# Mutating a nanobody against a DUF3237 domain-containing protein

The target is a bacterial DUF3237 domain-containing protein: MLEPADFVDVVDHPYFPLAVGSRWVYEGEDDGEVERVEVVVTGRRREILGISATVVRDTVYVDGELAEDTFDWFAQDRDGNVWYLGEDTREFENGVAVSAAGAWEAGIDGAKPGIVMLAEPASGDAYRQELYEGEAEDMARVVDVAAERTVPTGTYQDVLVTEDWNPLDPDVFEEKWYAAGVGLIGERKLTGGKGRVELIEFTAGG

The starting nanobody, numbered sequentially along its chain: DVQLQASGGGSVQAGGSLRLSCVASQNLKYFKTMGWYRQVPGSQRERVALISRSGTTYAGSVEGRFTISRDNAKNSIYLQMNNLKPEDSAVYYCRAKRSHAYWGQGTQVTVSS

Here is the predicted structure of the unmutated complex.
Amino acid sequence: MLEPADFVDVVDHPYFPLAVGSRWVYEGEDDGEVERVEVVVTGRRREILGISATVVRDTVYVDGELAEDTFDWFAQDRDGNVWYLGEDTREFENGVAVSAAGAWEAGIDGAKPGIVMLAEPASGDAYRQELYEGEAEDMARVVDVAAERTVPTGTYQDVLVTEDWNPLDPDVFEEKWYAAGVGLIGERKLTGGKGRVELIEFTAGG
Amino acid sequence: DVQLQASGGGSVQAGGSLRLSCVASQNLKYFKTMGWYRQVPGSQRERVALISRSGTTYAGSVEGRFTISRDNAKNSIYLQMNNLKPEDSAVYYCRAKRSHAYWGQGTQVTVSS
Repeated sequence: MLEPADFVDVVDHPYFPLAVGSRWVYEGEDDGEVERVEVVVTGRRREILGISATVVRDTVYVDGELAEDTFDWFAQDRDGNVWYLGEDTREFENGVAVSAAGAWEAGIDGAKPGIVMLAEPASGDAYRQELYEGEAEDMARVVDVAAERTVPTGTYQDVLVTEDWNPLDPDVFEEKWYAAGVGLIGERKLTGGKGRVELIEFTAGG
Repeated sequence: DVQLQASGGGSVQAGGSLRLSCVASQNLKYFKTMGWYRQVPGSQRERVALISRSGTTYAGSVEGRFTISRDNAKNSIYLQMNNLKPEDSAVYYCRAKRSHAYWGQGTQVTVSS
């Protein structure tokens, strides 16, 4: 069980920095559709299991139309691990919310906290990012800590690379790329399609 | 919320045919991809057939024997399985995805030699 006293009020992990007002814009293609993702660290807090979590808004547009609007909840412990405490998510069709599938909150209906970023990630480390049985079971493994990647915002060194999958869905298998001081700079599908999304704009908050 | 209902499984002798159906609670145009998957005990679930905006794809082991199709008016996708072999025996699942992937309950296909 997580203890609130083991958490700090900021998320400042070098590979997952969440200063208030930080903004990322990603763009790419997934199965012939243009995808745009906008991520903003809000100034809002949410209390989950007694822990004050940072609220991050993640908005997905497909061919220019709103497809998904998500509020994610993260908190950093004193050891430096960044925990994923849940999300409030909605899918849209023609401007109308049609599904809340994938939403979860730690401590509700058996859902448990996951890890989004290990304090000191090393090749071979594996962790659960979401642990809500039958609903959200995403996993990750660190495969490289010293990669080089080029995306529209630049060429980055010492990139942290993870493989992300879902044990019950063979079409969920992705590679994610994290740069120090920025966070996620891109991702690509390894199976189930040819989708790739890359960082095109980053503004640090603070 | 979004639900999928799979049916059409059963027992058949090798060389036979079966047609699987999957009815969605949403208009099929809501989904980006739809497909059929199968699983034998102790193995990972594997993709059998996929239909998307870009067309259809099939696992090599079923290509030429299985056909995925859809009927938008009935909110249904189908898997026509011809020339069935004992190695096609599995629980078959339909999957449909826009952002989140939705799964039907499985339907058992058993092919005896």

All structures and binding changes here are computed predictions, not observations.

## Step 1: S99R

The binder's Ser99, in CDR3, hydrogen-bonds to target Glu68. Is S99R a downgrade from the parent sequence?

Prediction: No, essentially a lateral move.

Arg99 forms salt bridges with target Glu35 and Glu68 and rests against Val60. Binder Lys32 gains a bridge to target Asp31, but binder Arg53 loses one to Glu33, so the changes may cancel. Ser99 stays.

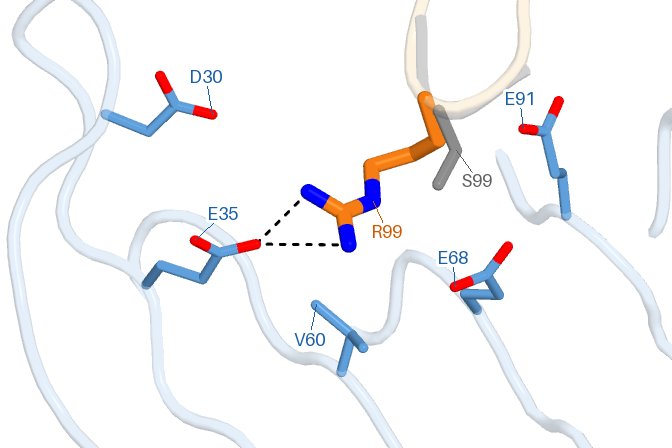
S99R near target Glu35, Val60 and Glu68, with the old side chain gray, the new one orange and target residues blue. In every panel, a dashed line is a polar contact in that particular model; a bond that most other predictions lack is treated as absent in the text.

## Step 2: K32R

In CDR1, Lys32 pairs with target Asp30 and Glu33. Would a K32R variant beat the parent?

Prediction: Most likely, yes.

Arg32 keeps those partners and adds target Glu35, probably because its broad guanidinium group can span neighboring carboxylates. Binder Arg98 also gains salt bridges to target Glu91 and Glu93. K32R carries forward.

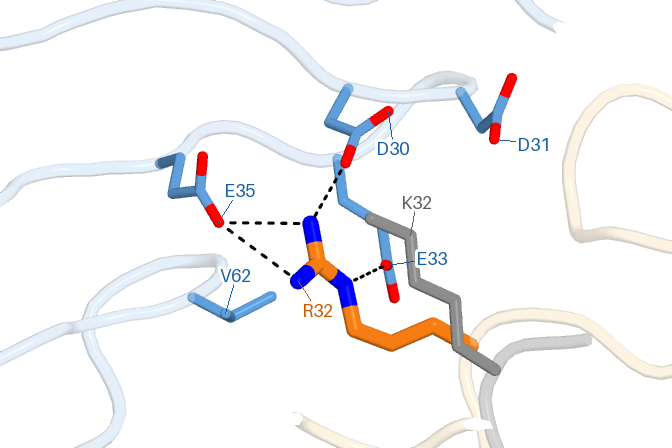
K32R beside target Asp30, Glu33 and Glu35.

## Step 3: R98H

Arg98, in CDR3, lies against target Glu91 and Glu93, forming salt bridges with both. Does R98H strengthen, weaken or preserve binding?

Prediction: Weakens it, by this estimate.

His98 still touches Glu91, but the bridges vanish. Shorter and mostly uncharged, histidine seems a poor match for these acids. Arg98 stays.

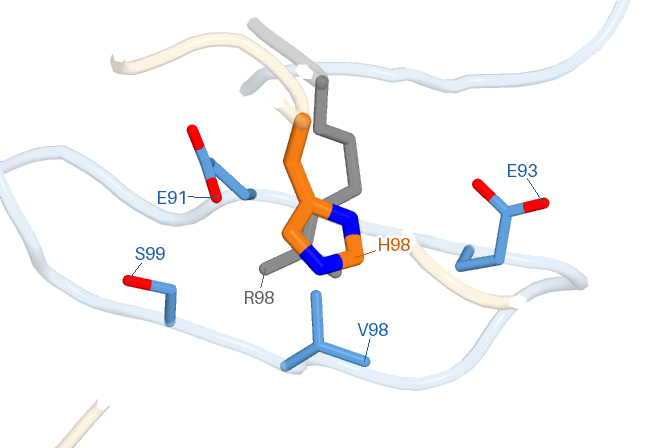
R98H beside target Glu91 and Glu93.

## Step 4: R95K

At the base of CDR3, Arg95 presses against target loop residues Asp169 and Asp171 and pairs with their charges. Does R95K leave the target bound more firmly?

Prediction: Yes, more firmly.

Lys95 keeps the salt bridges without the close packing. Its compact charged tip may fit this loop more easily, though the contacts alone do not explain the gain. K95 replaces arginine in the parent.

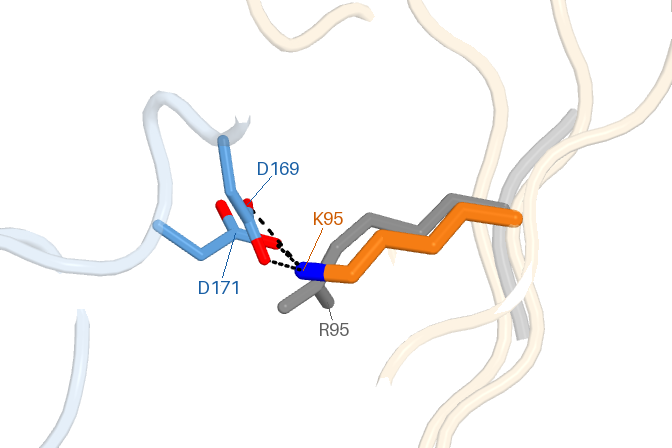
R95K beside target Asp169 and Asp171.

## Step 5: R98T

Binder Arg98 still bridges target Glu91 and Glu93. What does R98T do to affinity?

Prediction: It is expected to lower it.

Thr98 offers a hydrogen bond to Glu91 and nothing to Glu93. A small, neutral side chain apparently cannot replace arginine's reach and charge, and the parent is unchanged.

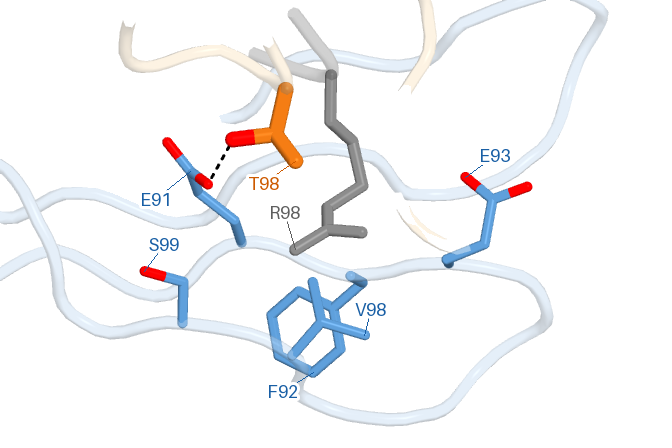
R98T beside target Glu91 and Glu93.

## Step 6: R53Y/K95R/R98K

Arg53, in CDR2, forms salt bridges with target Glu33 and Asp63. Binder Lys95 pairs with Asp169 and Asp171, and Arg98 with Glu91 and Glu93. Should R53Y/K95R/R98K bind worse than the parent?

Prediction: Yes, far worse.

Tyr53 finds no lasting contact, while Arg95 and Lys98 keep their salt bridges. Losing the charge at 53 is a plausible cause, but this variant also reverses step 4, and lysine at 98 is not tested alone. None is kept.

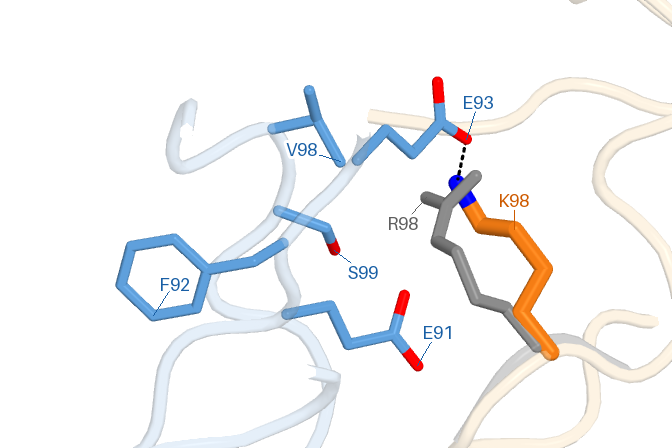
R98K beside target Glu91 and Glu93.

## Step 7: R98P

Arg98 reaches from the binder's CDR3 to Glu91 and Glu93 on a target strand. Is R98P a downgrade?

Prediction: Yes, a large one.

No reliable binding pose emerges, so the new contacts are unknown. Proline removes the charge and constrains the backbone, which may distort CDR3. Arg98 remains.

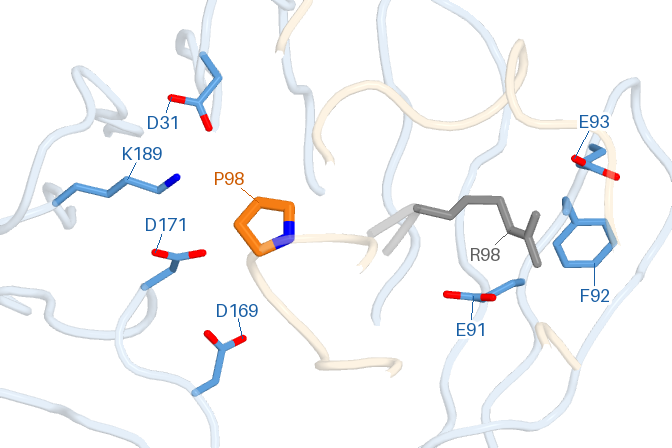
R98P, overlaid on the parent's pose, with target Glu91, Phe92 and Glu93.

## Step 8: R53K

Binder Arg53 leans on target Glu33 and forms salt bridges with it and Asp63. Would R53K beat the parent?

Prediction: Most likely, yes.

Lys53 retains the Glu33 packing and the Asp63 bridge but gives up the bridge to Glu33. A slimmer cation may sit more comfortably here, although the contacts show no obvious advantage. R53K joins the parent.

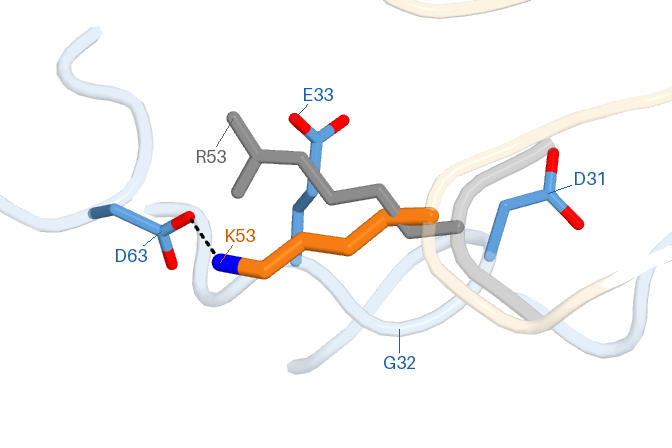
R53K beside target Glu33 and Asp63.

## Step 9: S52Y/R98Y/S99R

Ser52, in CDR2, grazes target Asp31. Binder Arg98 bridges Glu91 and Glu93, while binder Ser99 lies against Glu68 and Glu91 and hydrogen-bonds to the Ala67 backbone. Does S52Y/R98Y/S99R strengthen, weaken or preserve binding?

Prediction: Weakens it greatly, by this estimate.

Tyr52 has no stable partner, and Tyr98 leaves the glutamates for target Ala67. Arg99 gains salt bridges to target Asp30 and Glu35. Since S99R was neutral alone in an earlier parent, the tyrosines are the likelier culprits, though their effects cannot be separated. The parent stands.

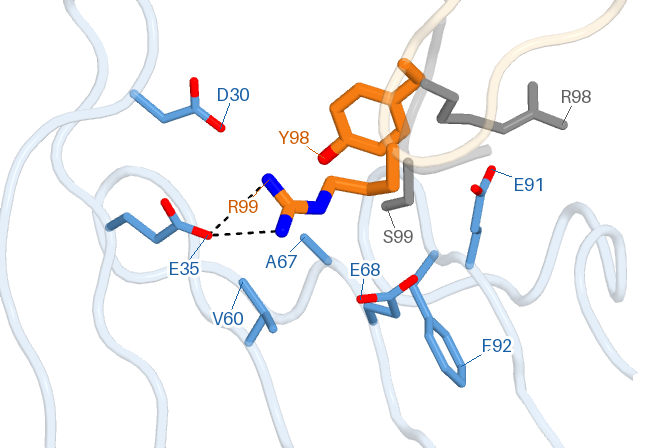
R98Y and S99R among target Asp30, Glu35, Ala67 and Glu91.

## Step 10: S52T

Binder Ser52 makes only glancing contact with target Asp31. Does S52T leave the target bound more firmly?

Prediction: No, much less firmly.

Thr52 has no persistent target contact. Losing so light a touch hardly explains the size of the drop. Ser52 stays.

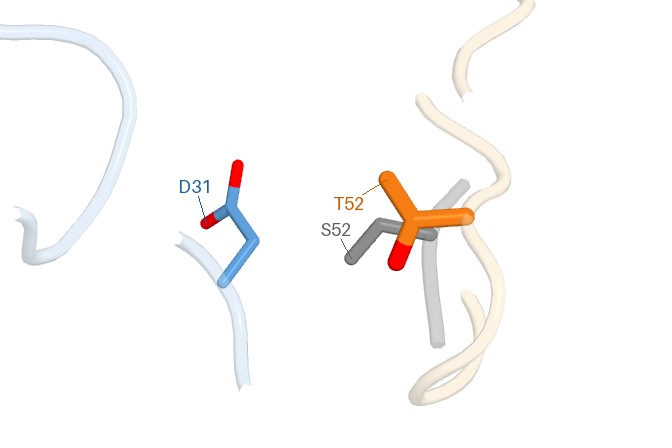
S52T near target Asp31.

## Step 11: T33K/S54L/S99D

Thr33 in CDR1 brushes target Asp31, and Ser54 in CDR2 rests against it. Binder Ser99 contacts target Ala67, Glu68 and Glu91. What does T33K/S54L/S99D do to affinity?

Prediction: It is expected to lower it.

Lys33 pairs with target Asp30 and Asp31 but approaches the like-charged Lys189. Leu54 still touches Asp31, and Asp99 brings a negative charge near target Glu35, Glu68 and Glu91. Repulsion at either site could outweigh the new bridges. All three are dropped.

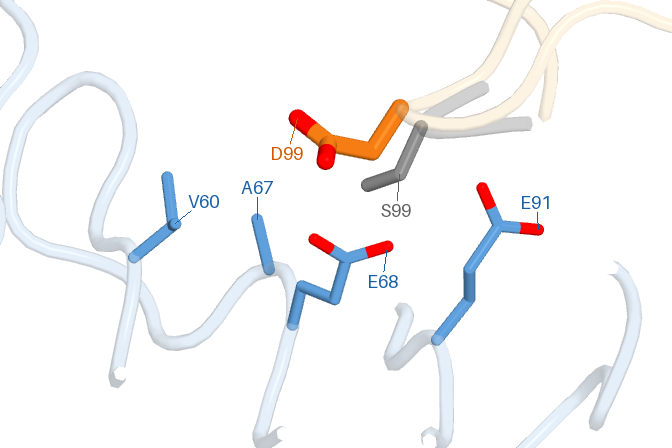
S99D beside target Ala67, Glu68 and Glu91.

## Step 12: S52G

Binder Ser52 still just skims target Asp31. Should S52G bind worse than the parent?

Prediction: Yes, worse.

Gly52 also skims Asp31, but binder Tyr30 loses contact with target Asn94, and Arg32 with Val62. Extra flexibility in CDR2 may shift how the nanobody sits. Serine is retained.

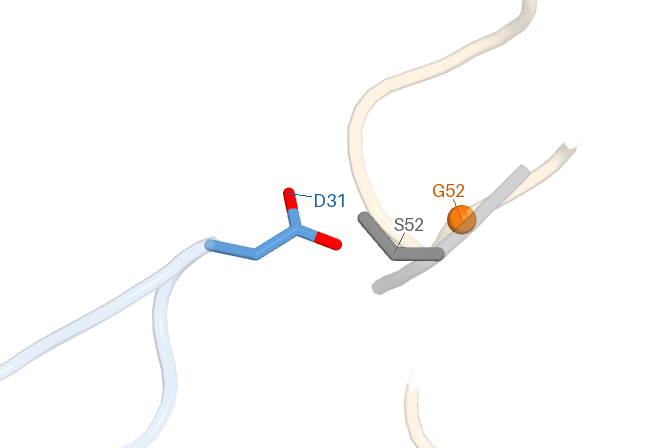
S52G near target Asp31.

## Step 13: T33S/K97E/Y102R

Binder Thr33 grazes target Asp31, and Lys97 in CDR3 has no regular partner. Tyr102, also in CDR3, hydrogen-bonds to the target's Glu91 and Ser99 and packs against Ala101. Is T33S/K97E/Y102R a downgrade?

Prediction: No, an upgrade.

Arg102 forms a salt bridge with target Glu91 and keeps the hydrogen bond to target Ser99. Binder Arg98 trades its Glu91 bridge for a hydrogen bond to the Phe92 backbone, and His100 gains one to Glu68. Ser33 makes no steady contact, while Glu97 sits near the like-charged target Asp169 and Asp171. Arg102 looks the most helpful, but no variant isolates it. All three carry forward.

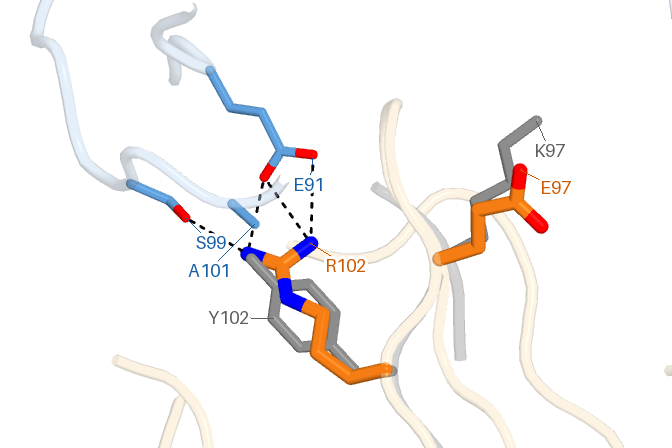
Y102R and K97E, shown with target Glu91, Ser99 and Ala101.

## Step 14: R32I/S52R/K95G

Binder Arg32 now bridges target Glu33 and Glu35 and touches Val62. Ser52 hydrogen-bonds to Asp31, and Lys95 pairs with Asp169 and Asp171. Would R32I/S52R/K95G beat the parent?

Prediction: Probably not; it would fall far short.

The variant has no trustworthy pose. It strips positive charge from two acidic sites and adds bulk at 52, any of which could contribute. The parent is kept.

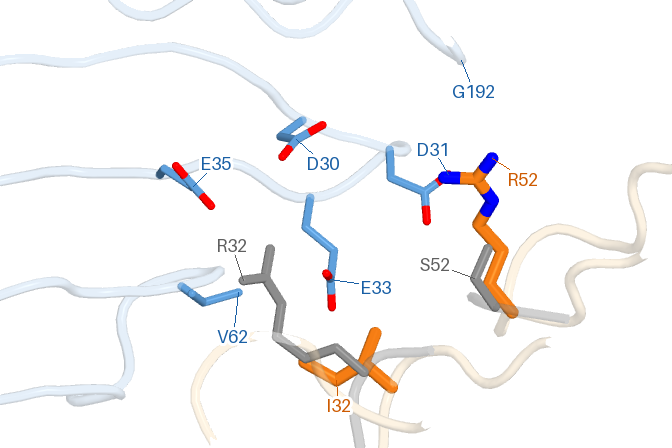
R32I and S52R, overlaid on the parent's pose, with target Asp31, Glu33 and Glu35.

## Step 15: S52T

In the current parent, Ser52 donates a hydrogen bond to target Asp31. Does S52T strengthen, weaken or preserve binding here?

Prediction: Preserves it, by this estimate.

Thr52 packs against Asp31 instead, and binder Arg98 regains its Glu91 bridge while releasing the Phe92 backbone. This mutation was costly in step 10, so its effect seems to depend on the surrounding sequence. Ser52 stays.

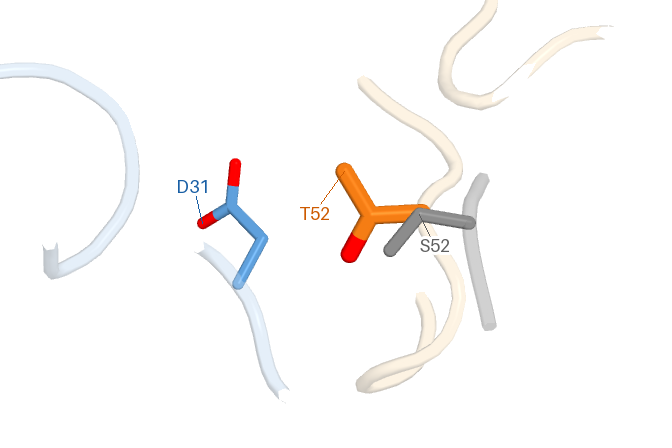
S52T beside target Asp31.

## The final design

The best design carries K32R/T33S/R53K/R95K/K97E/Y102R. It has a confidently modelled interface and is predicted to bind far better than the starting nanobody.

Its sequence: DVQLQASGGGSVQAGGSLRLSCVASQNLKYFRSMGWYRQVPGSQRERVALISKSGTTYAGSVEGRFTISRDNAKNSIYLQMNNLKPEDSAVYYCKAERSHARWGQGTQVTVSS

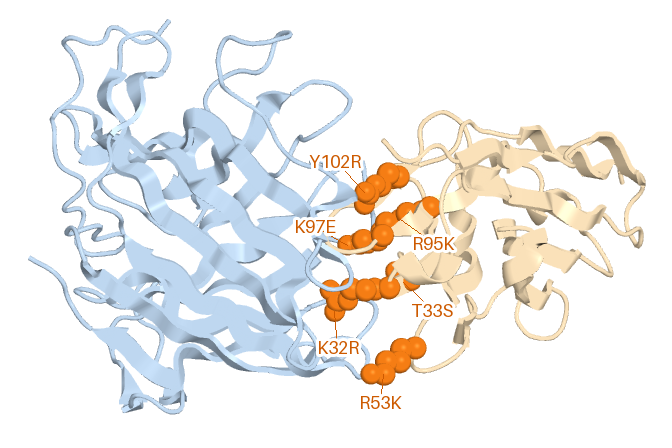
The final complex, with the target pale blue, the binder pale orange and the mutated side chains as orange spheres.

## What this target wants

The predictions favor positive side chains matched to particular acidic patches: arginine at binder position 32 for target Glu33 and Glu35, lysine at 53 for Asp63, and lysine at 95 for Asp169 and Asp171. Near target Glu91, they favor keeping Arg98, since every variant replacing it falls behind. Arg102 suits the same patch, though its benefit is seen only together with Ser33 and Glu97.

Unchanged binder residues support these sites. Tyr30 and His100 engage the target's Glu91 region, Ser54 hydrogen-bonds to Asp31, and framework residues Tyr37, Arg47 and Trp103 hold the loop from Asp169 to Asp171. Serine is the safest choice at 52.

The predictions argue against uncharged replacements at 98, especially proline, and against glycine at 52. More tentatively, from combined mutations, they disfavor bulk at 52, an acid at 99, and losing the charge at 32, 53 or 95. Extra salt bridges alone are not enough: arginine at 99 adds them with no predicted gain.